# Editing an antibody Fv against a Frankia ribosomal protein N-acetylase

Target, a Frankia acetyltransferase (ribosomal protein N-acetylase): MVKPTRGEIRGGVKGVEGSRMDHGGRSSAGIVAEPALRGPRLVLRPLTVAGIGALRAGRCGELESLTGTRITAAIHPPPLLDAALGPVRNRSLTESAAAGWWTWLAVERATGTAVASPGLGGPPDADGCVTFGQTTFAGHTGRGYAVESGCLLLDWAFREPRVRRALMTLPPHAGVALAVAARLGFTTIGRAEDDEVGELVLLERTCRTA

Starting Fv, with heavy (HC) and light (LC) chains each numbered sequentially: VH: EVKLQQSGAELVMPGASVKMSCKASGYISIRSAIHWVKQRPGQGLEWIGAIYFGGGDSSYNQKFKGKATLTVDESSSTAYMQLSSLTSEDSAVYYCAREFFFALYWGQGTTLTVSS VL: DIVMTQSQKFMSTSVGDRVSVTCKASQNIDNYVAWYQQKPGQSPKALIYSASDRPSGVPDRFTGSGSGTDFTLTISNVQSEDLAKYFCQQIFSTTQTFGGGTKLEIK

This is the structural model for those sequences.
């Protein structure tokens, strides 16, 4: 077996040349002010490269300082999206136009508390595919934030005409994550075997609305 | 076979530094954080820190700040840990592990012996 | 740091028995617990994540339970190959910590 993903799915991530690169003087901001995706309880905004770094490092105080949000629990980036970030950092001056195709922060409007991080694995590739991942921060689970934030981000992504498919890879026994994926319009399209973690479930959404 | 491959055993003198490697391959390993964990005989497991290939963002257990330095080489998909100012307390097996959905999947370990 | 306490350092049992290994967190960590098996001379192997989920390939005689502060790994129908040390781990905080381990001996 070539990869844990199906042969029909391309997990490629492409850097996007962009002219909207933030000016070098924006060293302290962790959130891109726009686009902002607004739901009943949440506002989602893209993280800057600095914000993504703080999230991946689990540095709650740094992320609070960079974003102006309240962090009340351990933070984690969306899974399986991280390998592409190196190219994004190397092209930070040119990636401002690609804002929104990477990691986002979901903030509860009533409290200013960051509760989740949904994300994409870069702009759509040549086949129109994006990858999707999501983490709800500890202490905030079981409140529907995963579905609400995922809906907001995926609906935004599918407004781009080039996006034809969203893909996820999950453990077969991750029942909560599988239920969230189903609520977000994903269906199982296959399985793959990874030498270290074993069987994986491959999921796809092609509908522009869930 | 897609696994984390760790460098071989090391025998070093007190006061020296050592740099050990952890080569990742496969789809998941290069898209996940790589964690480092210490295990001395008769002791439990101690988390040292974690690092991401994309960009090299890292976090450390405060106990190991100044002792351990985590780096990555994206082109070779290899993570490194350097241990400095070695003492006999640093003699241990050191594991790297990739994170997948809130669990660790471990390499074979590197034995470090600091002889006095 | 969040302290993970495994109060039983050693347990002895027989093939076919049911045993329970316990782990207590110093604060509420929801279900952010993993369990590992370390056989003699080997690296740890994941048995349970998210308190109760099994990775692929782990026999169903291994079950995890608990939430909040009290967690249990239960091994039903113990087999001779289950001779190992068992560790819990919290991943609730950035600085991750492990329990001290419970060594299971098989008669």
């Amino acid at each position: 077996m070539v990869k844990p993903t199906r042969g029909e799915i391309r997990g490629g991530v492409k850097g996007v040349e962009g002219s909207r690169m933030d000016h070098g003087g924006r060293s302290s901001a962790g959130i891109v002010a726009e686009p902002a995706l607004r739901g009943p309880r949440l506002v989602l905004r893209p993280l800057t490269v600095a914000g993504i770094g703080a999230l991946r490092a689990g540095r709650c105080g740094e992320l609070e300082s960079l974003t102006g949000t309240r962090i009340t629990a351990a933070i984690h980036p969306p899974p399986l999206l991280d390998a592409a970030l190196g190219p994004v950092r190397n092209r930070s001056l040119t990636e401002s136009a690609a804002a929104g195709w990477w990691t986002w922060l979901a903030v509860e409007r009533a409290t200013g508390t960051a509760v989740a991080s949904p994300g994409l694995g870069g702009p759509p590739d040549a086949d129109g595919c994006v990858t999707f991942g999501q983490t709800t921060f500890a202490g905030h689970t079981g409140r529907g934030y995963a579905v609400e934030s995922g809906c907001l981000l995926l609906d935004w992504a599918f407004r781009e005409p080039r996006v034809r498919r969203a893909l996820m890879t999950l453990p077969p026994h991750a029942g909560v994550a599988l239920a969230v994926a189903a609520r977000l319009g994903f269906t199982t399209i296959g399985r793959a075997e990874d030498d270290e973690v074993g069987e994986l479930v491959l999921l796809e959404r092609t509908c522009r609305t869930a | 076979e897609v696994k984390l491959q760790q460098s071989g055993a090391e025998l070093v003198m007190p006061g020296a530094s050592v740099k050990m490697s952890c080569k990742a391959s496969g789809y998941i390993s290069i898209r996940s954080a790589i964690h480092w964990v210490k295990q001395r005989p008769g002791q439990g497991l101690e988390w040292i820190g974690a690092i991401y290939f994309g960009g090299g963002d890292s976090s450390y257990n405060q106990k190991f700040k100044g002792k351990a330095t985590l780096t990555v080489d994206e082109s070779s998909s290899t993570a490194y840990m350097q241990l400095s100012s070695l003492t006999s307390e640093d003699s241990a097996v050191y594991y790297c592990a990739r994170e997948f959905f809130f669990a660790l999947y471990w390499g074979q370990g590197t034995t470090l012996t600091v002889s006095s | 740091d969040i302290v993970m306490t495994q109060s039983q350092k050693f347990m002895s049992t027989s093939v076919g028995d049911r045993v329970s290994v316990t782990c207590k967190a110093s604060q509420n960590i929801d279900n952010y617990v993993a369990w590992y098996q370390q056989k003699p001379g080997q690296s740890p192997k994941a048995l349970i994540y998210s308190a109760s989920d099994r990775p692929s390939g782990v026999p169903d005689r291994f079950t995890g339970s608990g939430s909040g502060t009290d967690f249990t790994l239960t091994i039903s129908n113990v087999q001779s190959e289950d001779l190992a040390k068992y560790f819990c781990q919290q991943i609730f905080s950035t600085t991750q910590t492990f329990g001290g381990g419970t060594k299971l001996e098989i008669k």

All structures and effects on binding below are computed, not measured.

## Round 1

The edits are HC Ser29→Tyr + LC Asp30→Tyr + LC Ser93→Trp. HC Ser29 has no stable contact, LC Asp30 hydrogen-bonds to the backbone of target Gly139, and LC Ser93 grazes target Ala74.

Computed binding goes down sharply. No reliable pose emerges to explain why, although three new aromatic side chains may be too bulky.

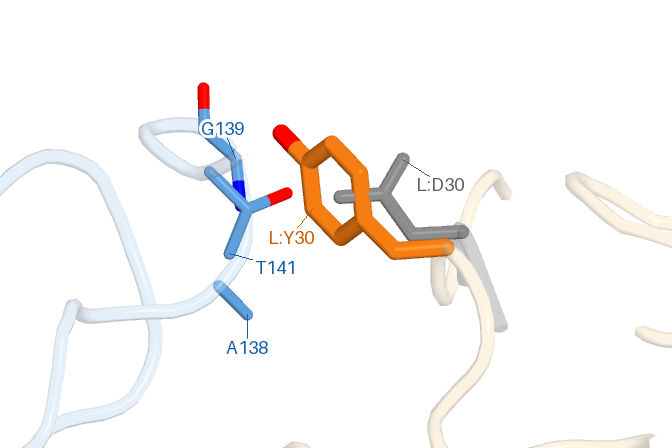
LC Asp30→Tyr overlaid on the earlier pose, with the old side chain gray, the new one orange, and target Ala138, Gly139 and Thr141 blue. In every panel, a dashed line is a polar contact in that particular model; only those that persist from model to model count as bonds in the text.

## Round 2

The starting design next receives HC Ile28→Gly + HC Asp57→Glu + HC Phe101→Glu. HC Ile28 rests against target Leu80, Asp194 and Leu200, HC Asp57 forms salt bridges with target Arg56 and Arg89, and HC Phe101 covers target Leu170 and Pro171.

The combination is computed to be highly unfavorable, and its pose is uncertain. Removing hydrophobic packing and putting a carboxylate beside a nonpolar patch are plausible causes.

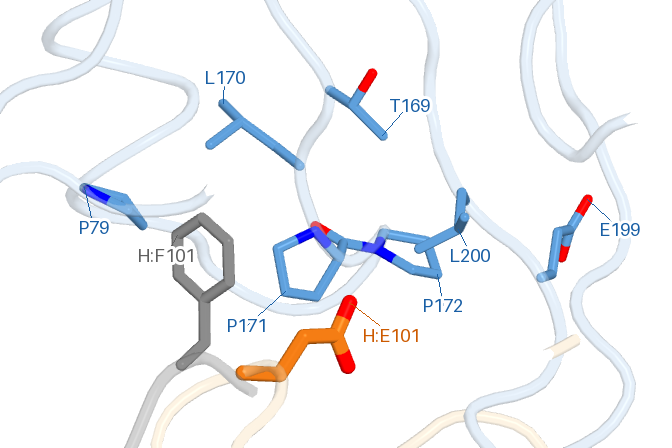
HC Phe101→Glu overlaid on the earlier pose, near target Pro79, Leu170, Pro171 and Glu199.

## Round 3

HC Gly54→Ser + LC Asp30→Glu + LC Ile91→Tyr are made in the starting design. HC Gly54 hydrogen-bonds through its backbone to target Arg56, LC Asp30 bonds to target Gly139, and LC Ile91 brushes target His76.

The modelled interaction gets stronger, and this variant becomes the running best. HC Ser54 keeps the backbone bond, adds hydrogen bonds to target Arg56 and the Asp82 backbone, and touches target Leu85. Both LC positions keep their earlier contacts. The small hydroxyl side chain is thus the likeliest contributor, though it is not tested alone.

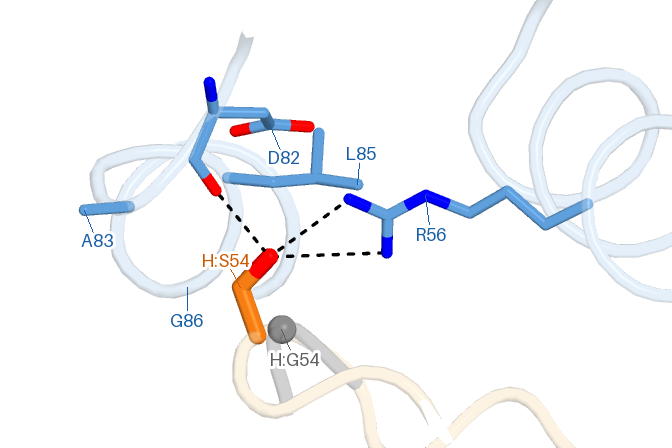
HC Gly54→Ser with target Arg56, Asp82, Leu85 and Gly86.

## Round 4

This round applies LC Tyr32→Phe + LC Pro55→Ala + LC Thr94→Gln. LC Tyr32 lies against target Ala138, LC Pro55 skims target His173, and LC Thr94 hydrogen-bonds to the target Gly58 backbone.

Computed binding goes up, and all three edits join the running best. LC Phe32 meets target Thr141 as well as Ala138, and nearby LC Glu30 gains a hydrogen bond to Thr141. LC Ala55 has no lasting contact, LC Gln94 leans on target Gly58, and HC Glu1 leaves the like-charged target Asp195. A better fit around Thr141 and less repulsion may both help.

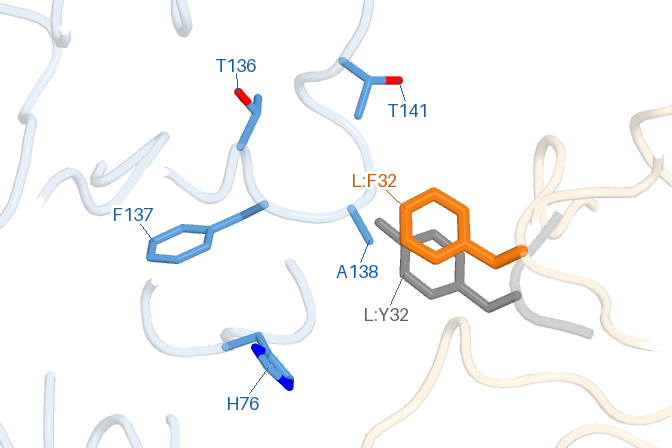
LC Tyr32→Phe with target His76, Ala138 and Thr141.

## Round 5

The edits are HC Ile28→Thr + HC Arg31→Asn + LC Gln94→Asn. HC Ile28 contacts target Leu80 and Asp194, HC Arg31 target Leu80 and Ala83, and LC Gln94 target Gly58.

Computed binding is essentially unchanged, and the running best stays. In a shifted pose, both edited HC positions largely disengage and HC Ser54 loses its bond to target Asp82. LC Asn94 bonds to the target Gly58 backbone and reaches Ala74. Gains may offset losses, or the lost contacts may matter little.

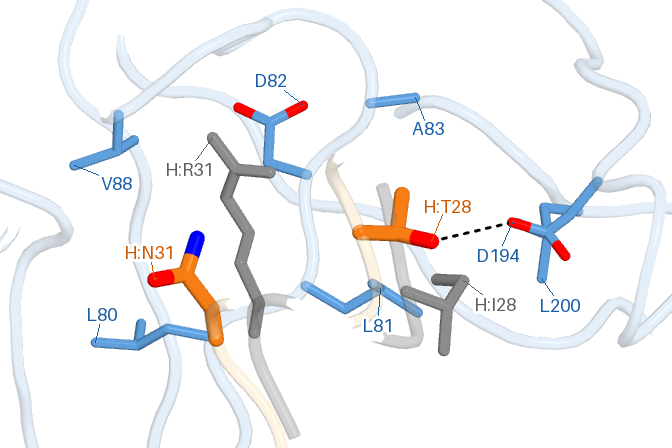
HC Ile28→Thr + HC Arg31→Asn with target Leu80, Ala83 and Asp194.

## Round 6

Next come HC Tyr52→Asp + HC Tyr105→Arg + LC Asp53→Glu. HC Tyr52 sits against target Arg56 and Asp82, and HC Tyr105 against target Val197, while LC Asp53 skirts target His173, Ala174 and Gly175.

The modelled interaction gets weaker, so the edits are dropped. HC Asp52 forms a salt bridge with target Arg56, and LC Glu53 bonds to the target Gly175 backbone. However, the pose moves, HC Arg105 only grazes the target, and HC Ser54 loses its backbone bond to Arg56. The new polar contacts apparently cannot replace the aromatic packing.

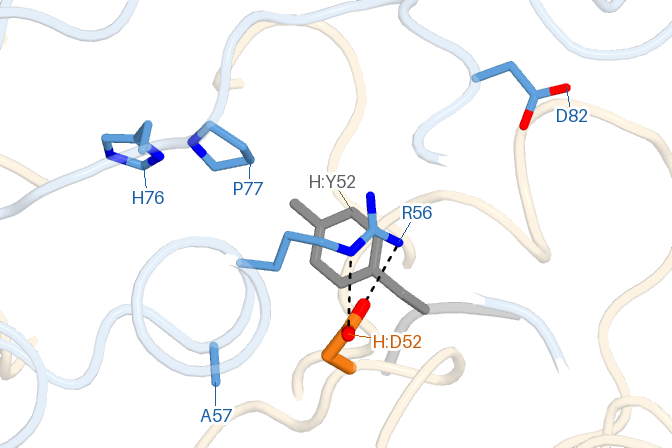
HC Tyr52→Asp with target Arg56, Ala57 and Asp82.

## Round 7

This variant carries HC Tyr27→Leu + HC Ser54→Lys + HC Tyr105→Arg. The tyrosines touch target Val2 and Val197, respectively. HC Ser54 hydrogen-bonds to target Arg56 and the backbones of Asp82 and Gly86.

Computed binding goes down steeply. The binder shifts, bringing HC Leu27 onto target Arg89. HC Lys54 keeps only the backbone bond to Arg56, and HC Arg105 again makes little contact. A long cation probably suits this arginine-rich site less well than serine does.

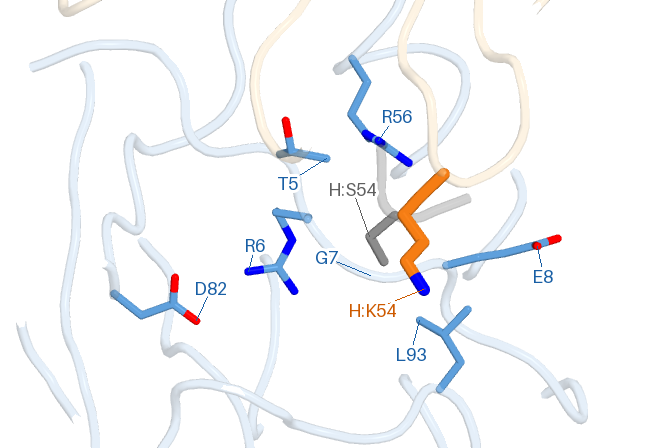
HC Ser54→Lys with target Arg6, Glu8, Arg56 and Asp82.

## Round 8

The edits are HC Tyr52→Phe + HC Asp57→Tyr + HC Phe100→Pro. HC Tyr52 contacts target Arg56 and Asp82, and HC Asp57 pairs with target Arg56 and Arg89. In CDR-H3, HC Phe100 nestles among target Leu80, Pro171, Val197 and Leu200.

The modelled interaction gets much weaker. In the altered pose, HC Phe52 scarcely reaches Arg56, HC Tyr57 lies on target Ala57, and HC Pro100 retains only Val197. Losing salt bridges and hydrophobic packing together is the likely cause.

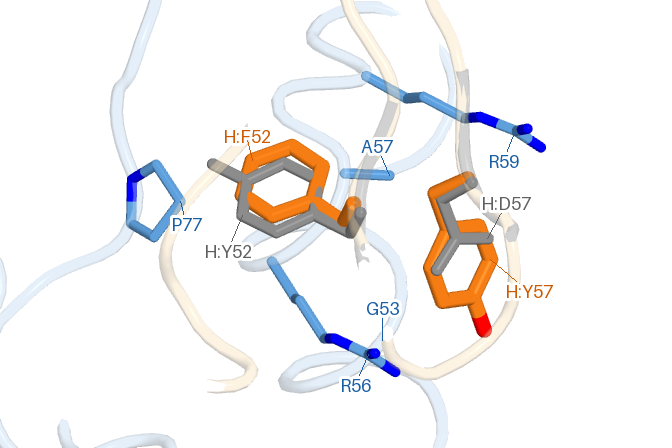
HC Tyr52→Phe + HC Asp57→Tyr near target Gly53, Arg56 and Ala57, with the old binder overlaid on the new pose.

## Round 9

This round introduces HC Tyr52→Lys + HC Ser58→Leu + LC Gln94→Asn. HC Tyr52 abuts target Arg56 and Asp82, the HC Ser58 backbone bonds to target Arg59, and LC Gln94 touches target Gly58.

The set is computed to be strongly unfavorable. HC Lys52 gains a salt bridge to Asp82 but sits close to the positive Arg56. The pose changes, leaving HC Leu58 and LC Asn94 with only glancing contacts. Charge repulsion and the missing Arg59 bond may explain the decline.

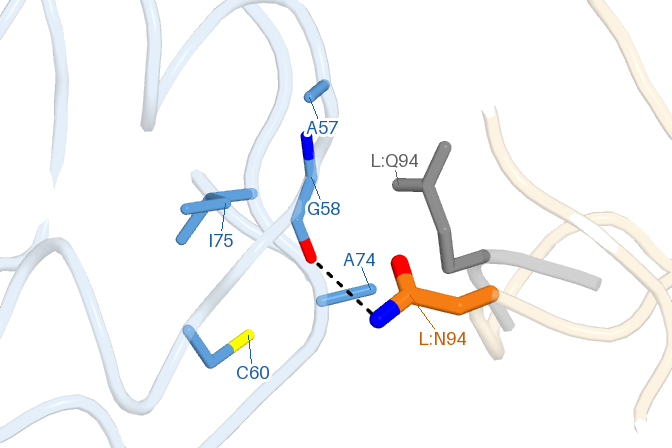
LC Gln94→Asn with target Ala57, Gly58 and Ala74.

## Round 10

The running best receives HC Tyr27→His + HC Ser54→Val + HC Phe101→Leu. HC Tyr27 touches target Val2, HC Ser54 bonds to target Arg56, Asp82 and Gly86, and HC Phe101 spans target Pro79, Leu170 and Pro171.

Computed binding goes down by a large margin. The binder repositions, and HC His27 has no stable partner. HC Val54 meets target Ala84 and Arg89 but lacks the bonds to Asp82 and Gly86, while HC Leu101 reaches only Pro171. Both the hydroxyl and the broad ring are probably missed.

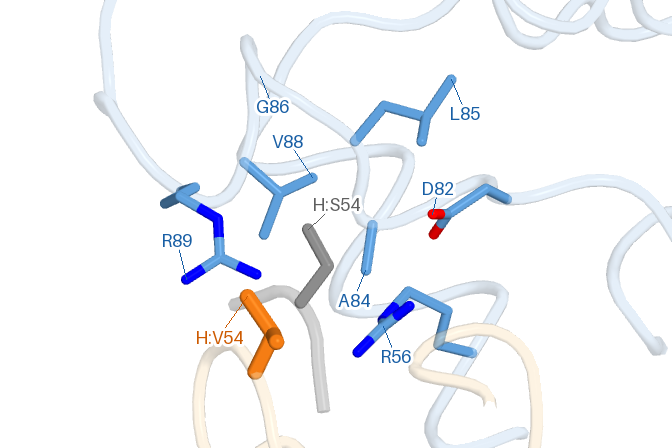
HC Ser54→Val with target Arg56, Asp82, Ala84 and Arg89.

## Round 11

The edits are HC Ile28→Pro + HC Phe101→Leu + LC Ser56→Lys. HC Ile28 contacts target Leu80 and Asp194, and HC Phe101 the patch around target Pro171. LC Ser56 fits against target Gly198 and bonds to the Glu199 backbone.

The modelled interaction gets far weaker. Without a dependable pose the cause is unclear, but leucine may underfill the patch, and lysine may not fit where serine approaches the backbone.

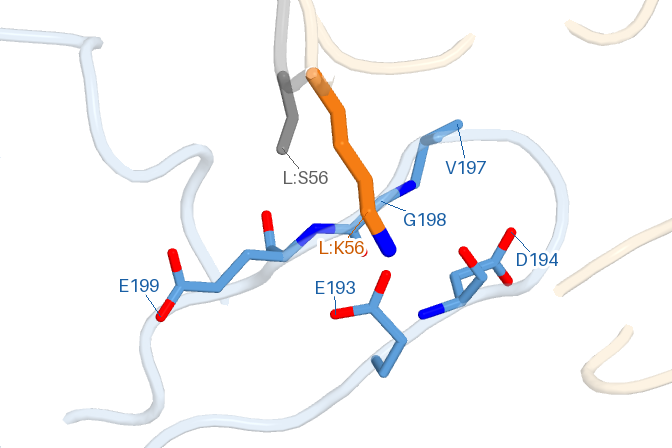
LC Ser56→Lys overlaid on the earlier pose, near target Val197, Gly198 and Glu199.

## Round 12

Here HC Tyr105→Val + LC Phe32→Leu + LC Ser56→Arg are combined. HC Tyr105 covers target Val197, LC Phe32 target Ala138 and Thr141, and LC Ser56 meets target Gly198 and Glu199.

These edits are computed to be very unfavorable, and new contacts cannot be assigned reliably. A long cation at LC 56 may fit poorly despite the acidic surroundings, though losing two rings could equally be responsible.

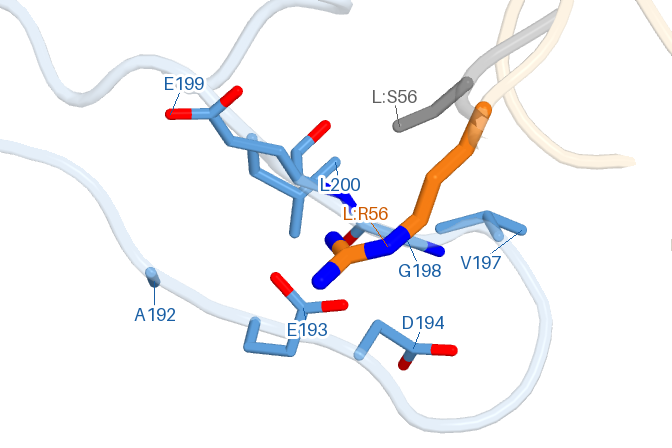
LC Ser56→Arg overlaid on the earlier pose, near target Glu193, Gly198 and Glu199.

## Round 13

HC Arg98→Thr + HC Phe101→Gly + HC Phe102→Ser all lie in CDR-H3. HC Arg98 forms salt bridges with target Asp194 and Glu196, HC Phe101 covers target Pro79, Leu170 and Pro171, and HC Phe102 rests on target His76.

Computed binding goes down drastically, with no trustworthy pose. The smaller residues presumably strip the loop of both charge pairing and nonpolar surface.

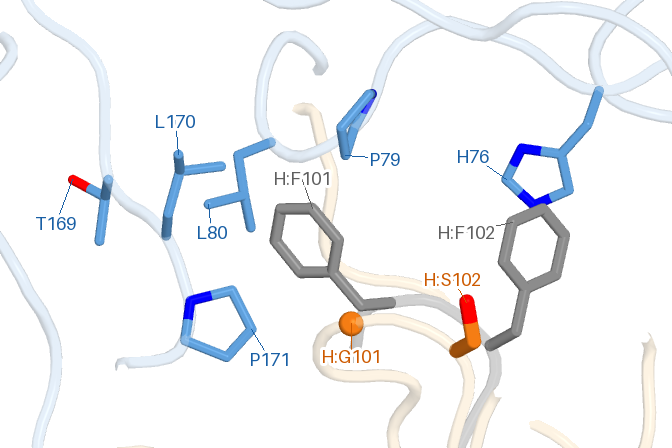
HC Phe101→Gly + HC Phe102→Ser overlaid on the earlier pose, near target His76, Pro79, Leu170 and Pro171.

## Round 14

The edits are HC Ile28→Ser + HC Ala33→Glu + HC Tyr52→Trp. HC Ile28 touches target Leu80 and Asp194, HC Ala33 has no consistent contact, and HC Tyr52 meets target Arg56 and Asp82.

The modelled interaction gets weaker. HC Trp52 keeps those partners, reaches target Pro77 and bonds to the Arg56 backbone, while HC Ser28 and HC Glu33 hardly engage. HC Arg31 and HC Phe100 both leave target Leu80, and HC Arg98 no longer packs against target Glu196. Together these losses may outweigh the larger ring's gains.

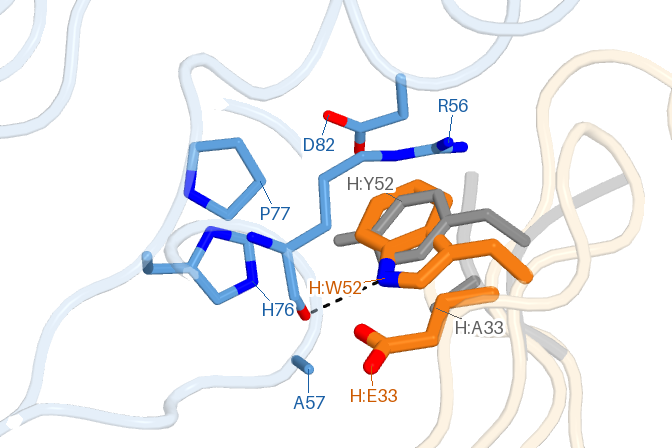
HC Ala33→Glu + HC Tyr52→Trp with target Arg56, His76, Pro77 and Asp82.

## Overall best and target preferences

The overall best is the round 4 design, carrying HC Gly54→Ser + LC Asp30→Glu + LC Tyr32→Phe + LC Pro55→Ala + LC Ile91→Tyr + LC Thr94→Gln. Its modelled interaction is far stronger than the starting design's, and its interface is confidently predicted.

Sequence: VH: EVKLQQSGAELVMPGASVKMSCKASGYISIRSAIHWVKQRPGQGLEWIGAIYFSGGDSSYNQKFKGKATLTVDESSSTAYMQLSSLTSEDSAVYYCAREFFFALYWGQGTTLTVSS VL: DIVMTQSQKFMSTSVGDRVSVTCKASQNIENFVAWYQQKPGQSPKALIYSASDRASGVPDRFTGSGSGTDFTLTISNVQSEDLAKYFCQQYFSQTQTFGGGTKLEIK

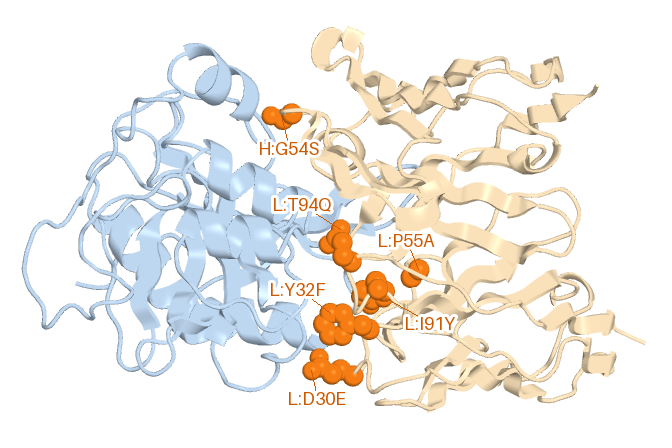
The whole final complex, with the target pale blue, the binder pale orange and side chains that differ from the start as orange spheres.

Because edits come in groups, preferences at single positions are inferences. The predictions favor aromatic side chains at HC 100, 101 and 102, covering target His76 and the nonpolar surface of Pro79, Leu80, Leu170, Pro171, Val197 and Leu200, with tyrosines retained at HC 52 and 105. They also favor matched charges: an acid at HC 57 for target Arg56 and Arg89, and a base at HC 98 for target Asp194 and Glu196.

Where the target offers its backbone, the models prefer small hydrogen-bonding residues, namely serine at HC 54 and LC 56. LC Glu30 and LC Phe32 suit the target loop from Ala138 to Thr141, while HC 28, HC 31 and LC 94 appear to allow some variation. The predictions disfavor shrinking the CDR-H3 rings, replacing those serines with long cations, and exchanging an interface tyrosine for a charged residue, even when a new salt bridge forms.